# Fitting a nanobody to a DUF3168 protein

The target is a DUF3168 domain-containing protein from Alphaproteobacteria: MNLKADLRARLAADTAIAALVGNAVSWFEKNRADGYPCLILNTIEPGRDYTHEGPDGLDNPRIQFDCYGTTDVQADALALAVRDEMEGSGVWGGSRFGPGFLESENSFTEGEQDGGQRLYRVSLDFTFYHSAI

The binder starts as this nanobody: QVQLQESGGGLVQAGGSLRLSCAASGSISDSNLMGWYRQAPGKQREFVAISIGAVSLAAGSVKGRFTISRDNAKNTVYLQMNSLEPEDTAVYYCNVDIDDKAYWGQGTQVTVSA

The predicted pose of the binder on its target:
């Protein structure tokens, strides 16, 4: 059961996402060596579902995809690529992913405190079904 | 400073086609993110399509009907619009991201009549 590793690998392998961020896909915080644009993932809800298959069966997590850019166009483009990829389904590594459903989308600016580098962020929350295979 | 000039807009009947062009005053490479947005009266600006590297994506509302392409030798990006619907009526804007700065065109009007 390695949802985090498999989701990262799925996103990093997507051609559109890779064209925008390369390998800069990370859980929780940006790697120091990575630049912008970048994609940061957070679990909002782990989404255990006991209704039909028990604890090692089907989960329904809610994941936040933070799409960062140094321009609003970079952040928007990354968000489009993430939405396009996450609405699909398939198998990556040891994980089966059902189609993603966009639950919220919010846009922000950050970084004014340091007197120069403005960052643009589009945050997407997706839910999807996940199971180990 | 990069200046962008859109062209190719106009009036077309539903089901028709248009090709928009966006010429940039500076050099454009595959590493530069380029895109199209649109804004209809009374609506929010909507992302239409992007091009970066060998990748082209269109927003779901126009997927399969609109295709972005680029000619880097001419510093130009295109939007081929097929099977146009009245809901596609908007001002279309191109943009390019160069050195982490976004540049925008002035827009070109597309009007699709029933």
């Amino acid at each position: 059961m390695n949802l985090k590793a498999d989701l990262r690998a799925r996103l990093a392998a997507d051609t559109a996402i890779a064209a925008l961020v390369g390998n800069a896909v990370s859980w929780f915080e940006k790697n120091r060596a990575d630049g912008y644009p970048c994609l940061i993932l957070n679990t909002i809800e782990p989404g255990r579902d006991y209704t039909h298959e028990g604890p090692d069966g089907l989960d329904n997590p809610r994941i936040q995809f933070d799409c960062y850019g140094t321009t609003d166009v970079q952040a928007d483009a990354l968000a489009l690529a993430v939405r396009d990829e996450m609405e699909g389904s398939g198998v990556w590594g040891g994980s089966r992913f059902g189609p993603g459903f966009l639950e919220s989308e919010n846009s922000f600016t950050e970084g004014e405190q340091d007197g120069g580098q403005r960052l643009y962020r589009v945050s997407l929350d997706f839910t999807f079904y996940h199971s180990a295979i | 400073q990069v200046q962008l000039q859109e062209s190719g807009g106009g009036l077309v009947q539903a089901g028709g086609s248009l090709r928009l062009s966006c010429a940039a005053s500076g050099s454009i490479s595959d590493s530069n993110l380029m895109g199209w947005y649109r804004q209809a009266p009374g609506k929010q600006r909507e992302f239409v399509a992007i091009s970066i590297g060998a990748v082209s994506l269109a927003a779901g509302s126009v997927k399969g009907r609109f295709t972005i392409s680029r000619d880097n030798a001419k510093n130009t990006v295109y939007l081929q619009m097929n099977s146009l619907e009245p809901e596609d009526t908007a001002v279309y804007y191109c943009n390019v991201d160069i050195d982490d700065k976004a540049y925008w065109g002035q827009g070109t009007q597309v009007t699709v009549s029933a």

Numbering runs sequentially along each chain, without an antibody scheme. The site is mostly helical. Target Ala16, Ala19, Leu20, Val73, Ala77, Leu80 and Ala81 form a nonpolar patch, joined by Thr15, Gln74, the loop residues Thr70 and Thr71, and the acidic Asp72, Asp76 and Asp84.

The nanobody's CDR1 and CDR2 loops cover much of the patch, while CDR3 meets the target's loop threonines, Val73 and Gln74. Its framework also takes part, pairing with the acidic residues.

Each mutant alters the template, meaning the best nanobody so far. All structures and binding effects here are computed, with none measured in a laboratory.

## Mutant 1: Leu57 and Asp100

The model says that valine in place of Leu57, with alanine in place of Asp100, greatly weakens the interface.

In the template, Leu57 in CDR2 rests against target Ala16, Leu80, Ala81 and Asp84, while Asp100 in CDR3 hydrogen-bonds to target Thr70 and Gln74. Valine has less reach, and alanine's side chain cannot hydrogen-bond. Either could matter, but the mutant has no reliable placement on the target to inspect.

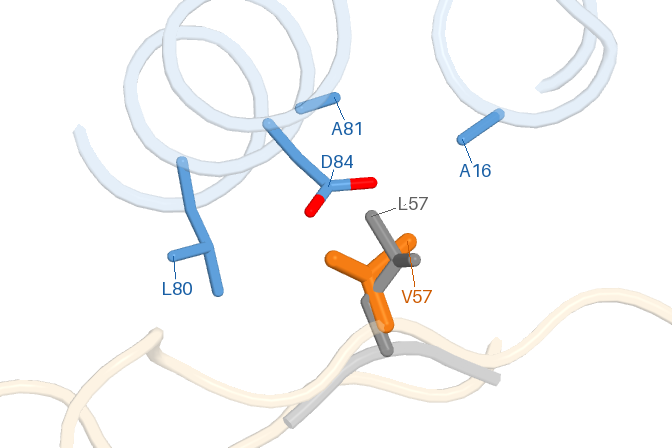
Valine (orange) in place of Leu57 (gray), with target Ala16, Leu80, Ala81 and Asp84 (blue). Each close-up shows one of several predicted models, with close polar atoms joined by dashes; the discussion ignores those that don't recur across predictions.

## Mutant 2: Leu57, Asp97 and Asp100

With valine in place of Leu57 and tyrosines in place of Asp97 and Asp100, predicted binding drops steeply.

Asp97 in CDR3 normally hydrogen-bonds to target Thr71 and Gln74. Two bulky rings may not fit where short aspartates meet this polar edge, although the mutant's position is uncertain and Val57 remains a suspect.

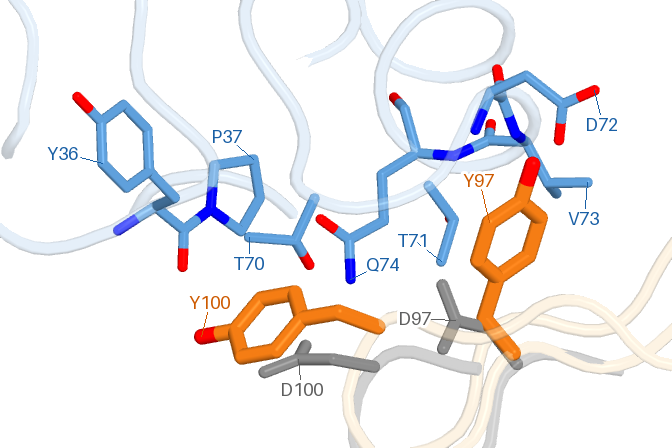
Tyrosines in place of Asp97 and Asp100, overlaid on the template's pose near target Thr70, Thr71 and Gln74.

## Mutant 3: Leu33 and Ala102

Next come isoleucine in place of Leu33 and histidine in place of Ala102. The prediction: much weaker binding.

Leu33 in CDR1 nestles among target Leu20, Val73, Gln74 and Ala77, whereas Ala102 in CDR3 only grazes target Thr71, Asp72 and Val73. Isoleucine branches nearer the backbone and histidine needs more room, so either might spoil the fit. No dependable complex emerges to settle it.

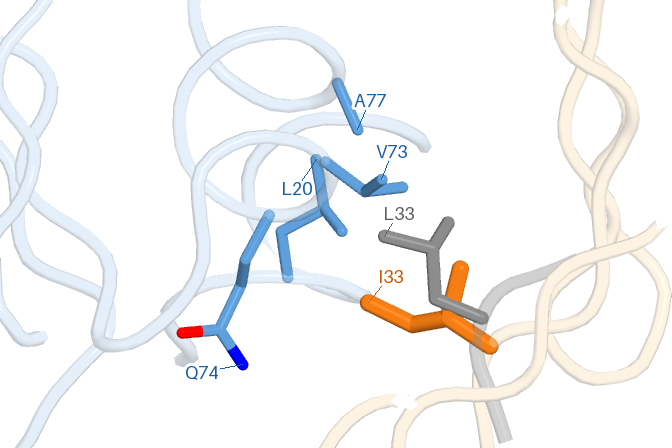
Isoleucine in place of Leu33, with target Leu20, Val73, Gln74 and Ala77.

## Mutant 4: Leu33, Asn95 and Asp97

Consider glycine in place of Leu33, glutamine in place of Asn95 and glutamate in place of Asp97, which together sharply worsen predicted binding.

Glycine removes the side chain covering target Leu20 and Ala77. The other mutations keep their chemistry but add a carbon, which could disturb position 95's contact with target Val73 or position 97's hydrogen bonds. Without a trustworthy pose, this is inference.

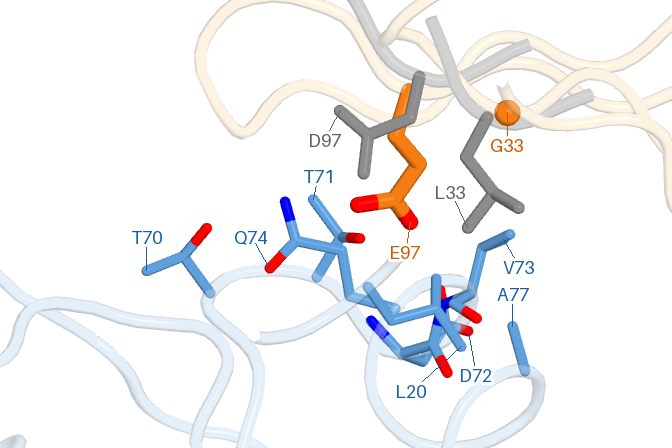
Glycine in place of Leu33 and glutamate in place of Asp97, overlaid on the template's pose near target Leu20, Thr71 and Gln74.

## Mutant 5: Ile52 and Asn95

The model says that serine in place of Ile52, with lysine in place of Asn95, leaves a far weaker interface.

Ile52 in CDR2 lies against target Ala19 and Leu20, which a small, polar serine would cover poorly. Lysine could also bury a charge beside target Val73. The new contacts are unclear, but both mutations seem ill suited to nonpolar partners.

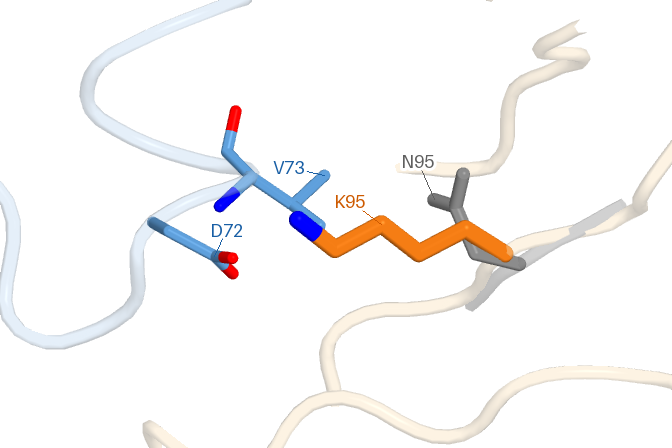
Lysine in place of Asn95, overlaid on the template's pose near target Asp72 and Val73.

## Mutant 6: Leu33 and Asp100

If the binder takes threonine in place of Leu33 and glutamate in place of Asp100, binding is expected to fall substantially.

Threonine offers target Leu20 and Val73 less nonpolar surface. Glutamate keeps the charge but may overshoot the hydrogen bonds to target Thr70 and Gln74. The modelled complex is too uncertain to confirm either idea.

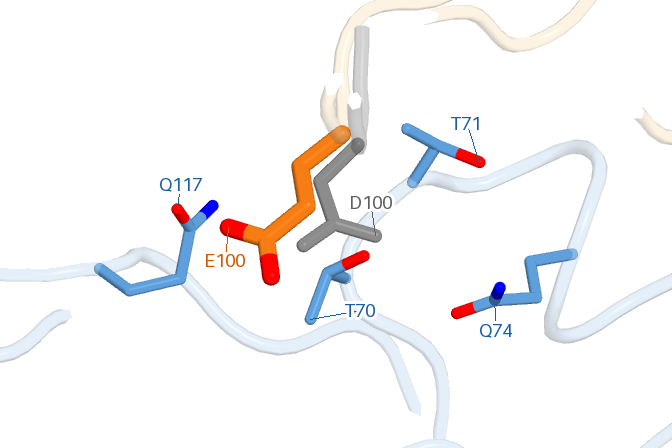
Glutamate in place of Asp100, with target Thr70, Thr71, Gln74 and Gln117.

## Mutant 7: Leu57 and Asp100

Here we have tyrosines in place of both Leu57 and Asp100. The predicted result is a large loss of binding.

One ring must fit where leucine meets target Leu80 and Ala81, the other where aspartate bonds to target Thr70 and Gln74. Crowding is plausible at either spot, though the mutant finds no convincing orientation.

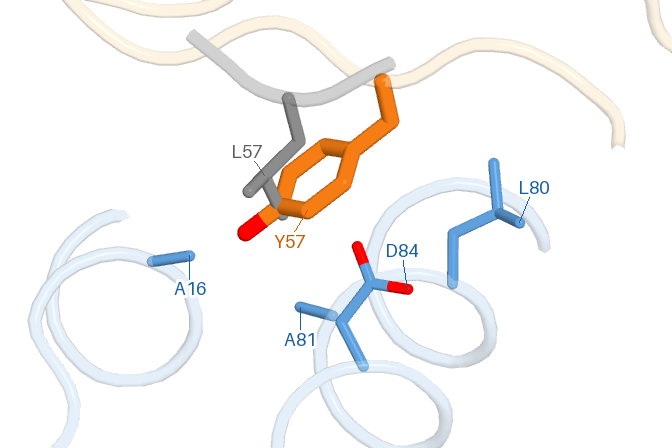
Tyrosine in place of Leu57, with target Ala16, Leu80, Ala81 and Asp84.

## Mutant 8: Leu33, Asp97 and Lys101

Consider isoleucine in place of Leu33, glycine in place of Asp97 and arginine in place of Lys101, which make computed binding much worse.

Lys101 in CDR3 merely brushes target Thr71. Glycine deletes the carboxylate that bonds to target Thr71 and Gln74 and may loosen the loop, while isoleucine reshapes a central nonpolar contact. Their effects cannot be separated, and the new contacts are unresolved.

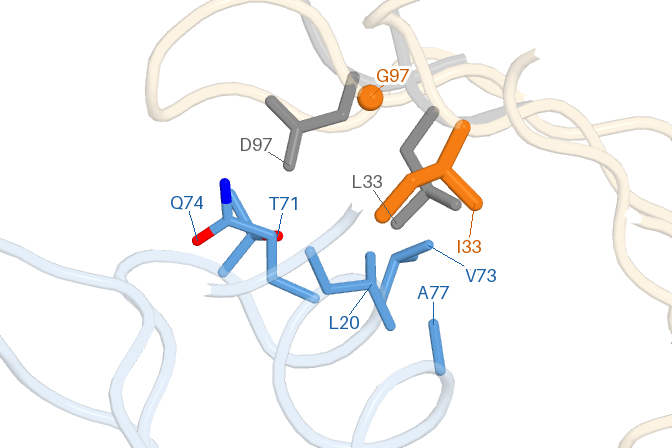
Isoleucine in place of Leu33 and glycine in place of Asp97, with target Leu20, Thr71, Val73 and Gln74.

## Mutant 9: Leu33, Asn95 and Asp100

The model says that glutamate in place of Leu33, lysine in place of Asn95 and alanine in place of Asp100 severely weaken the interface.

Two neutral residues touching target Val73 become charged, and the side chain bonding to target Thr70 loses its carboxylate. Charges are costly to pull out of water, which may help explain why no clear binding mode appears.

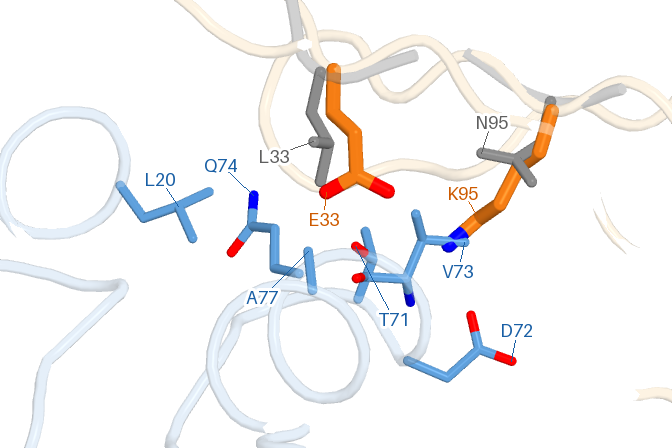
Glutamate in place of Leu33 and lysine in place of Asn95, overlaid on the template's pose near target Leu20, Asp72 and Val73.

## Mutant 10: Leu57, Ala59 and Asn95

With alanine in place of Leu57, aspartate in place of Ala59 and glutamine in place of Asn95, predicted binding plunges.

Ala59 in CDR2 lightly touches target Leu80, so that leucine would gain a charged neighbour while losing Leu57's cover. Glutamine may also sit awkwardly against target Val73. The mutant cannot be placed reliably, and the starting design remains the template.

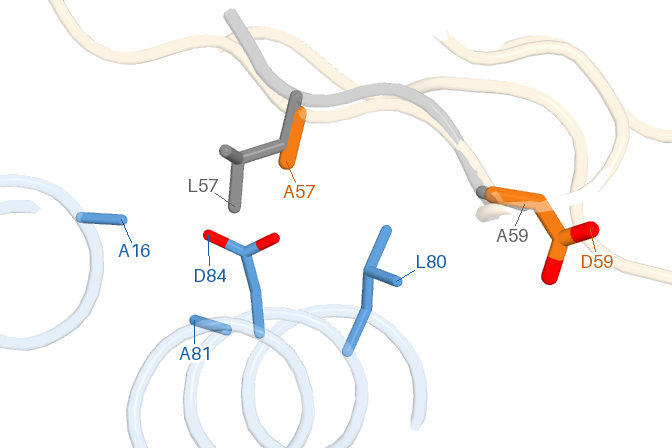
Alanine in place of Leu57 and aspartate in place of Ala59, overlaid on the template's pose near target Ala16, Leu80, Ala81 and Asp84.

## Mutant 11: Asp100 and Ala102

Next come asparagine in place of Asp100 and valine in place of Ala102. The prediction: stronger binding.

Asn100 keeps the hydrogen bonds to target Thr70 and Gln74, though it no longer packs against Thr70. Val102 presses against target Thr71 and Val73, which alanine only skims, so its extra methyl groups may fill a gap. Elsewhere, binder Ile50 eases off target Leu80, and binder Asn95 off target Val73. Both mutations enter the template.

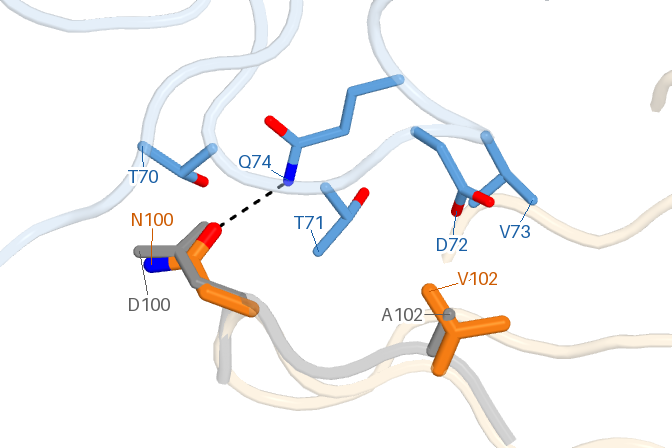
Asparagine in place of Asp100 and valine in place of Ala102, with target Thr70, Thr71, Val73 and Gln74.

## Mutant 12: Val55, Asp97 and Val102

Consider proline in place of Val55, serine in place of Asp97 and isoleucine in place of Val102, which leave predicted binding far below the new template's.

Val55 contacts target Thr15 and Ala16, and proline could distort this stretch of CDR2. Serine may fall short of target Thr71 and Gln74, while isoleucine may overfill the space by target Val73. No credible pose distinguishes these possibilities.

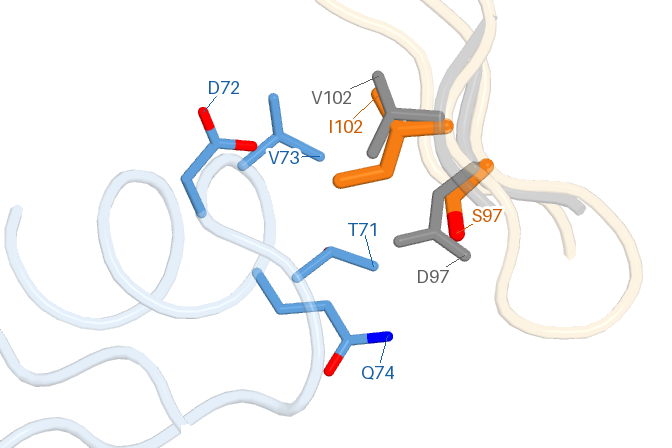
Isoleucine in place of Val102 and serine in place of Asp97, overlaid on the template's pose near target Thr71, Val73 and Gln74.

## Mutant 13: Asn100 and Lys101

The model says that aspartate in place of Asn100, with arginine in place of Lys101, leaves the interface about as strong.

Asp100 bonds to the same partners, target Thr70 and Gln74, and regains its packing against Thr70. Arginine, like lysine, hardly reaches target Thr71. The template stays. Since restoring aspartate seems to cost little, Val102 is the likelier source of mutant 11's gain, though it is not tested alone.

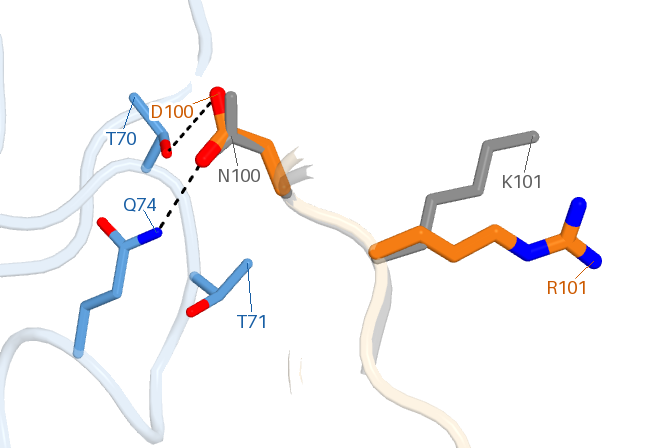
Aspartate in place of Asn100 and arginine in place of Lys101, with target Thr70, Thr71 and Gln74.

## Mutant 14: Gly53, Asp99 and Asn100

If the binder takes leucine in place of Gly53, asparagine in place of Asp99 and aspartate in place of Asn100, predicted binding stays roughly flat.

Leu53 in CDR2 reaches target Ala19, where glycine makes no lasting contact. Position 99 has no consistent target partner either way, and position 100 keeps its hydrogen bonds. The added contact brings no evident net benefit, so the template is unchanged.

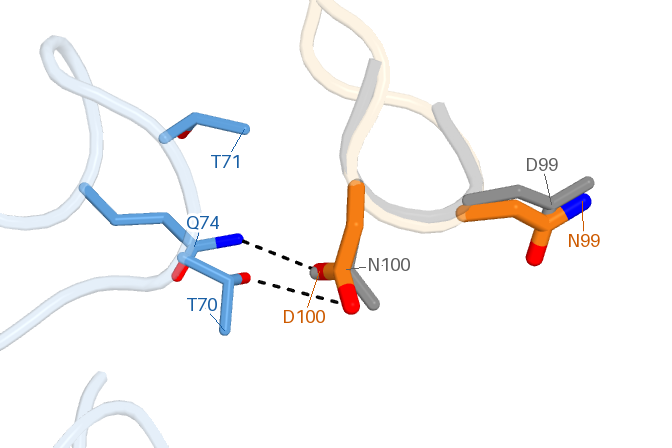
Aspartate in place of Asn100 and asparagine in place of Asp99, with target Thr70, Thr71 and Gln74.

## Mutant 15: Gly53, Asn95 and Asn100

Here we have lysine in place of Gly53, leucine in place of Asn95 and aspartate in place of Asn100. The predicted result is improved binding.

Unlike glycine, Lys53 lies against target Ala19 and hydrogen-bonds to its backbone. Leu95 turns a glancing touch on target Val73 into nonpolar packing, and Asp100 keeps its hydrogen bonds while leaning on target Thr70. Any of these may contribute.

Elsewhere, binder Phe47 and Leu57 gain packing against target Val73 and Asp84, respectively, while binder Leu33 loses it with target Gln74. All three mutations carry forward.

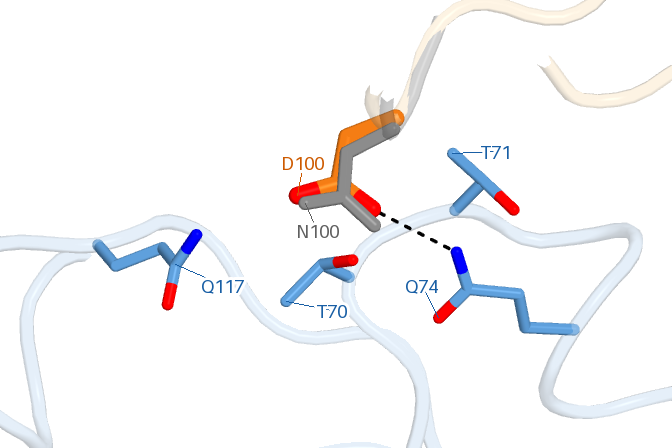
Aspartate in place of Asn100, with target Thr70, Thr71, Gln74 and Gln117.

## What this target wants

Mutant 15 is the best design overall, predicted to bind far better than the start. Its net changes are lysine in place of Gly53, leucine in place of Asn95 and valine in place of Ala102.

Its sequence is: QVQLQESGGGLVQAGGSLRLSCAASGSISDSNLMGWYRQAPGKQREFVAISIKAVSLAAGSVKGRFTISRDNAKNTVYLQMNSLEPEDTAVYYCLVDIDDKVYWGQGTQVTVSA

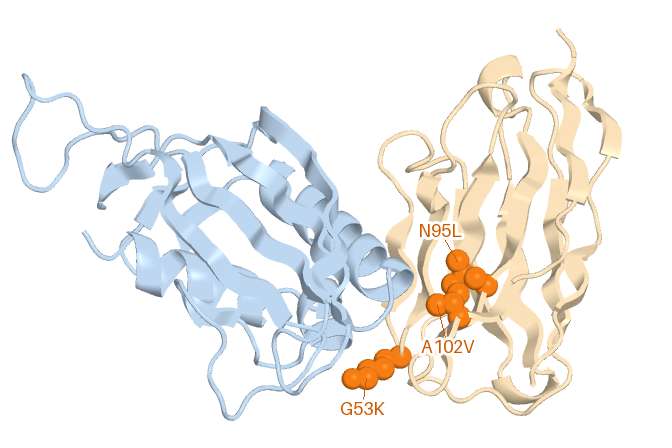
The final complex, with the target pale blue, the binder pale orange and side chains that differ from the start as orange spheres.

The predictions favor medium-sized nonpolar side chains around target Val73, where binder Leu95 and Val102 join Leu33 and the framework rings of Tyr37, Phe47 and Trp104. Binder Ile50, Ile52, Val55 and Leu57 cover the rest of the patch, and Lys53 adds a bond to the target's backbone.

They also favor matched polar partners. Binder Asp97, with aspartate or asparagine at 100, serves target Thr70, Thr71 and Gln74. Framework Arg45 and Lys63 form salt bridges with target Asp72 and Asp84, respectively, and Tyr37 hydrogen-bonds to target Asp76, though no mutant probes these framework pairs.

The predictions disfavor designs that replace binder Leu33, Leu57 or Asp97, put lysine or glutamine at 95, or go larger than valine at 102. Those mutations always come with others, so each is a reason for caution whose individual cost remains unknown.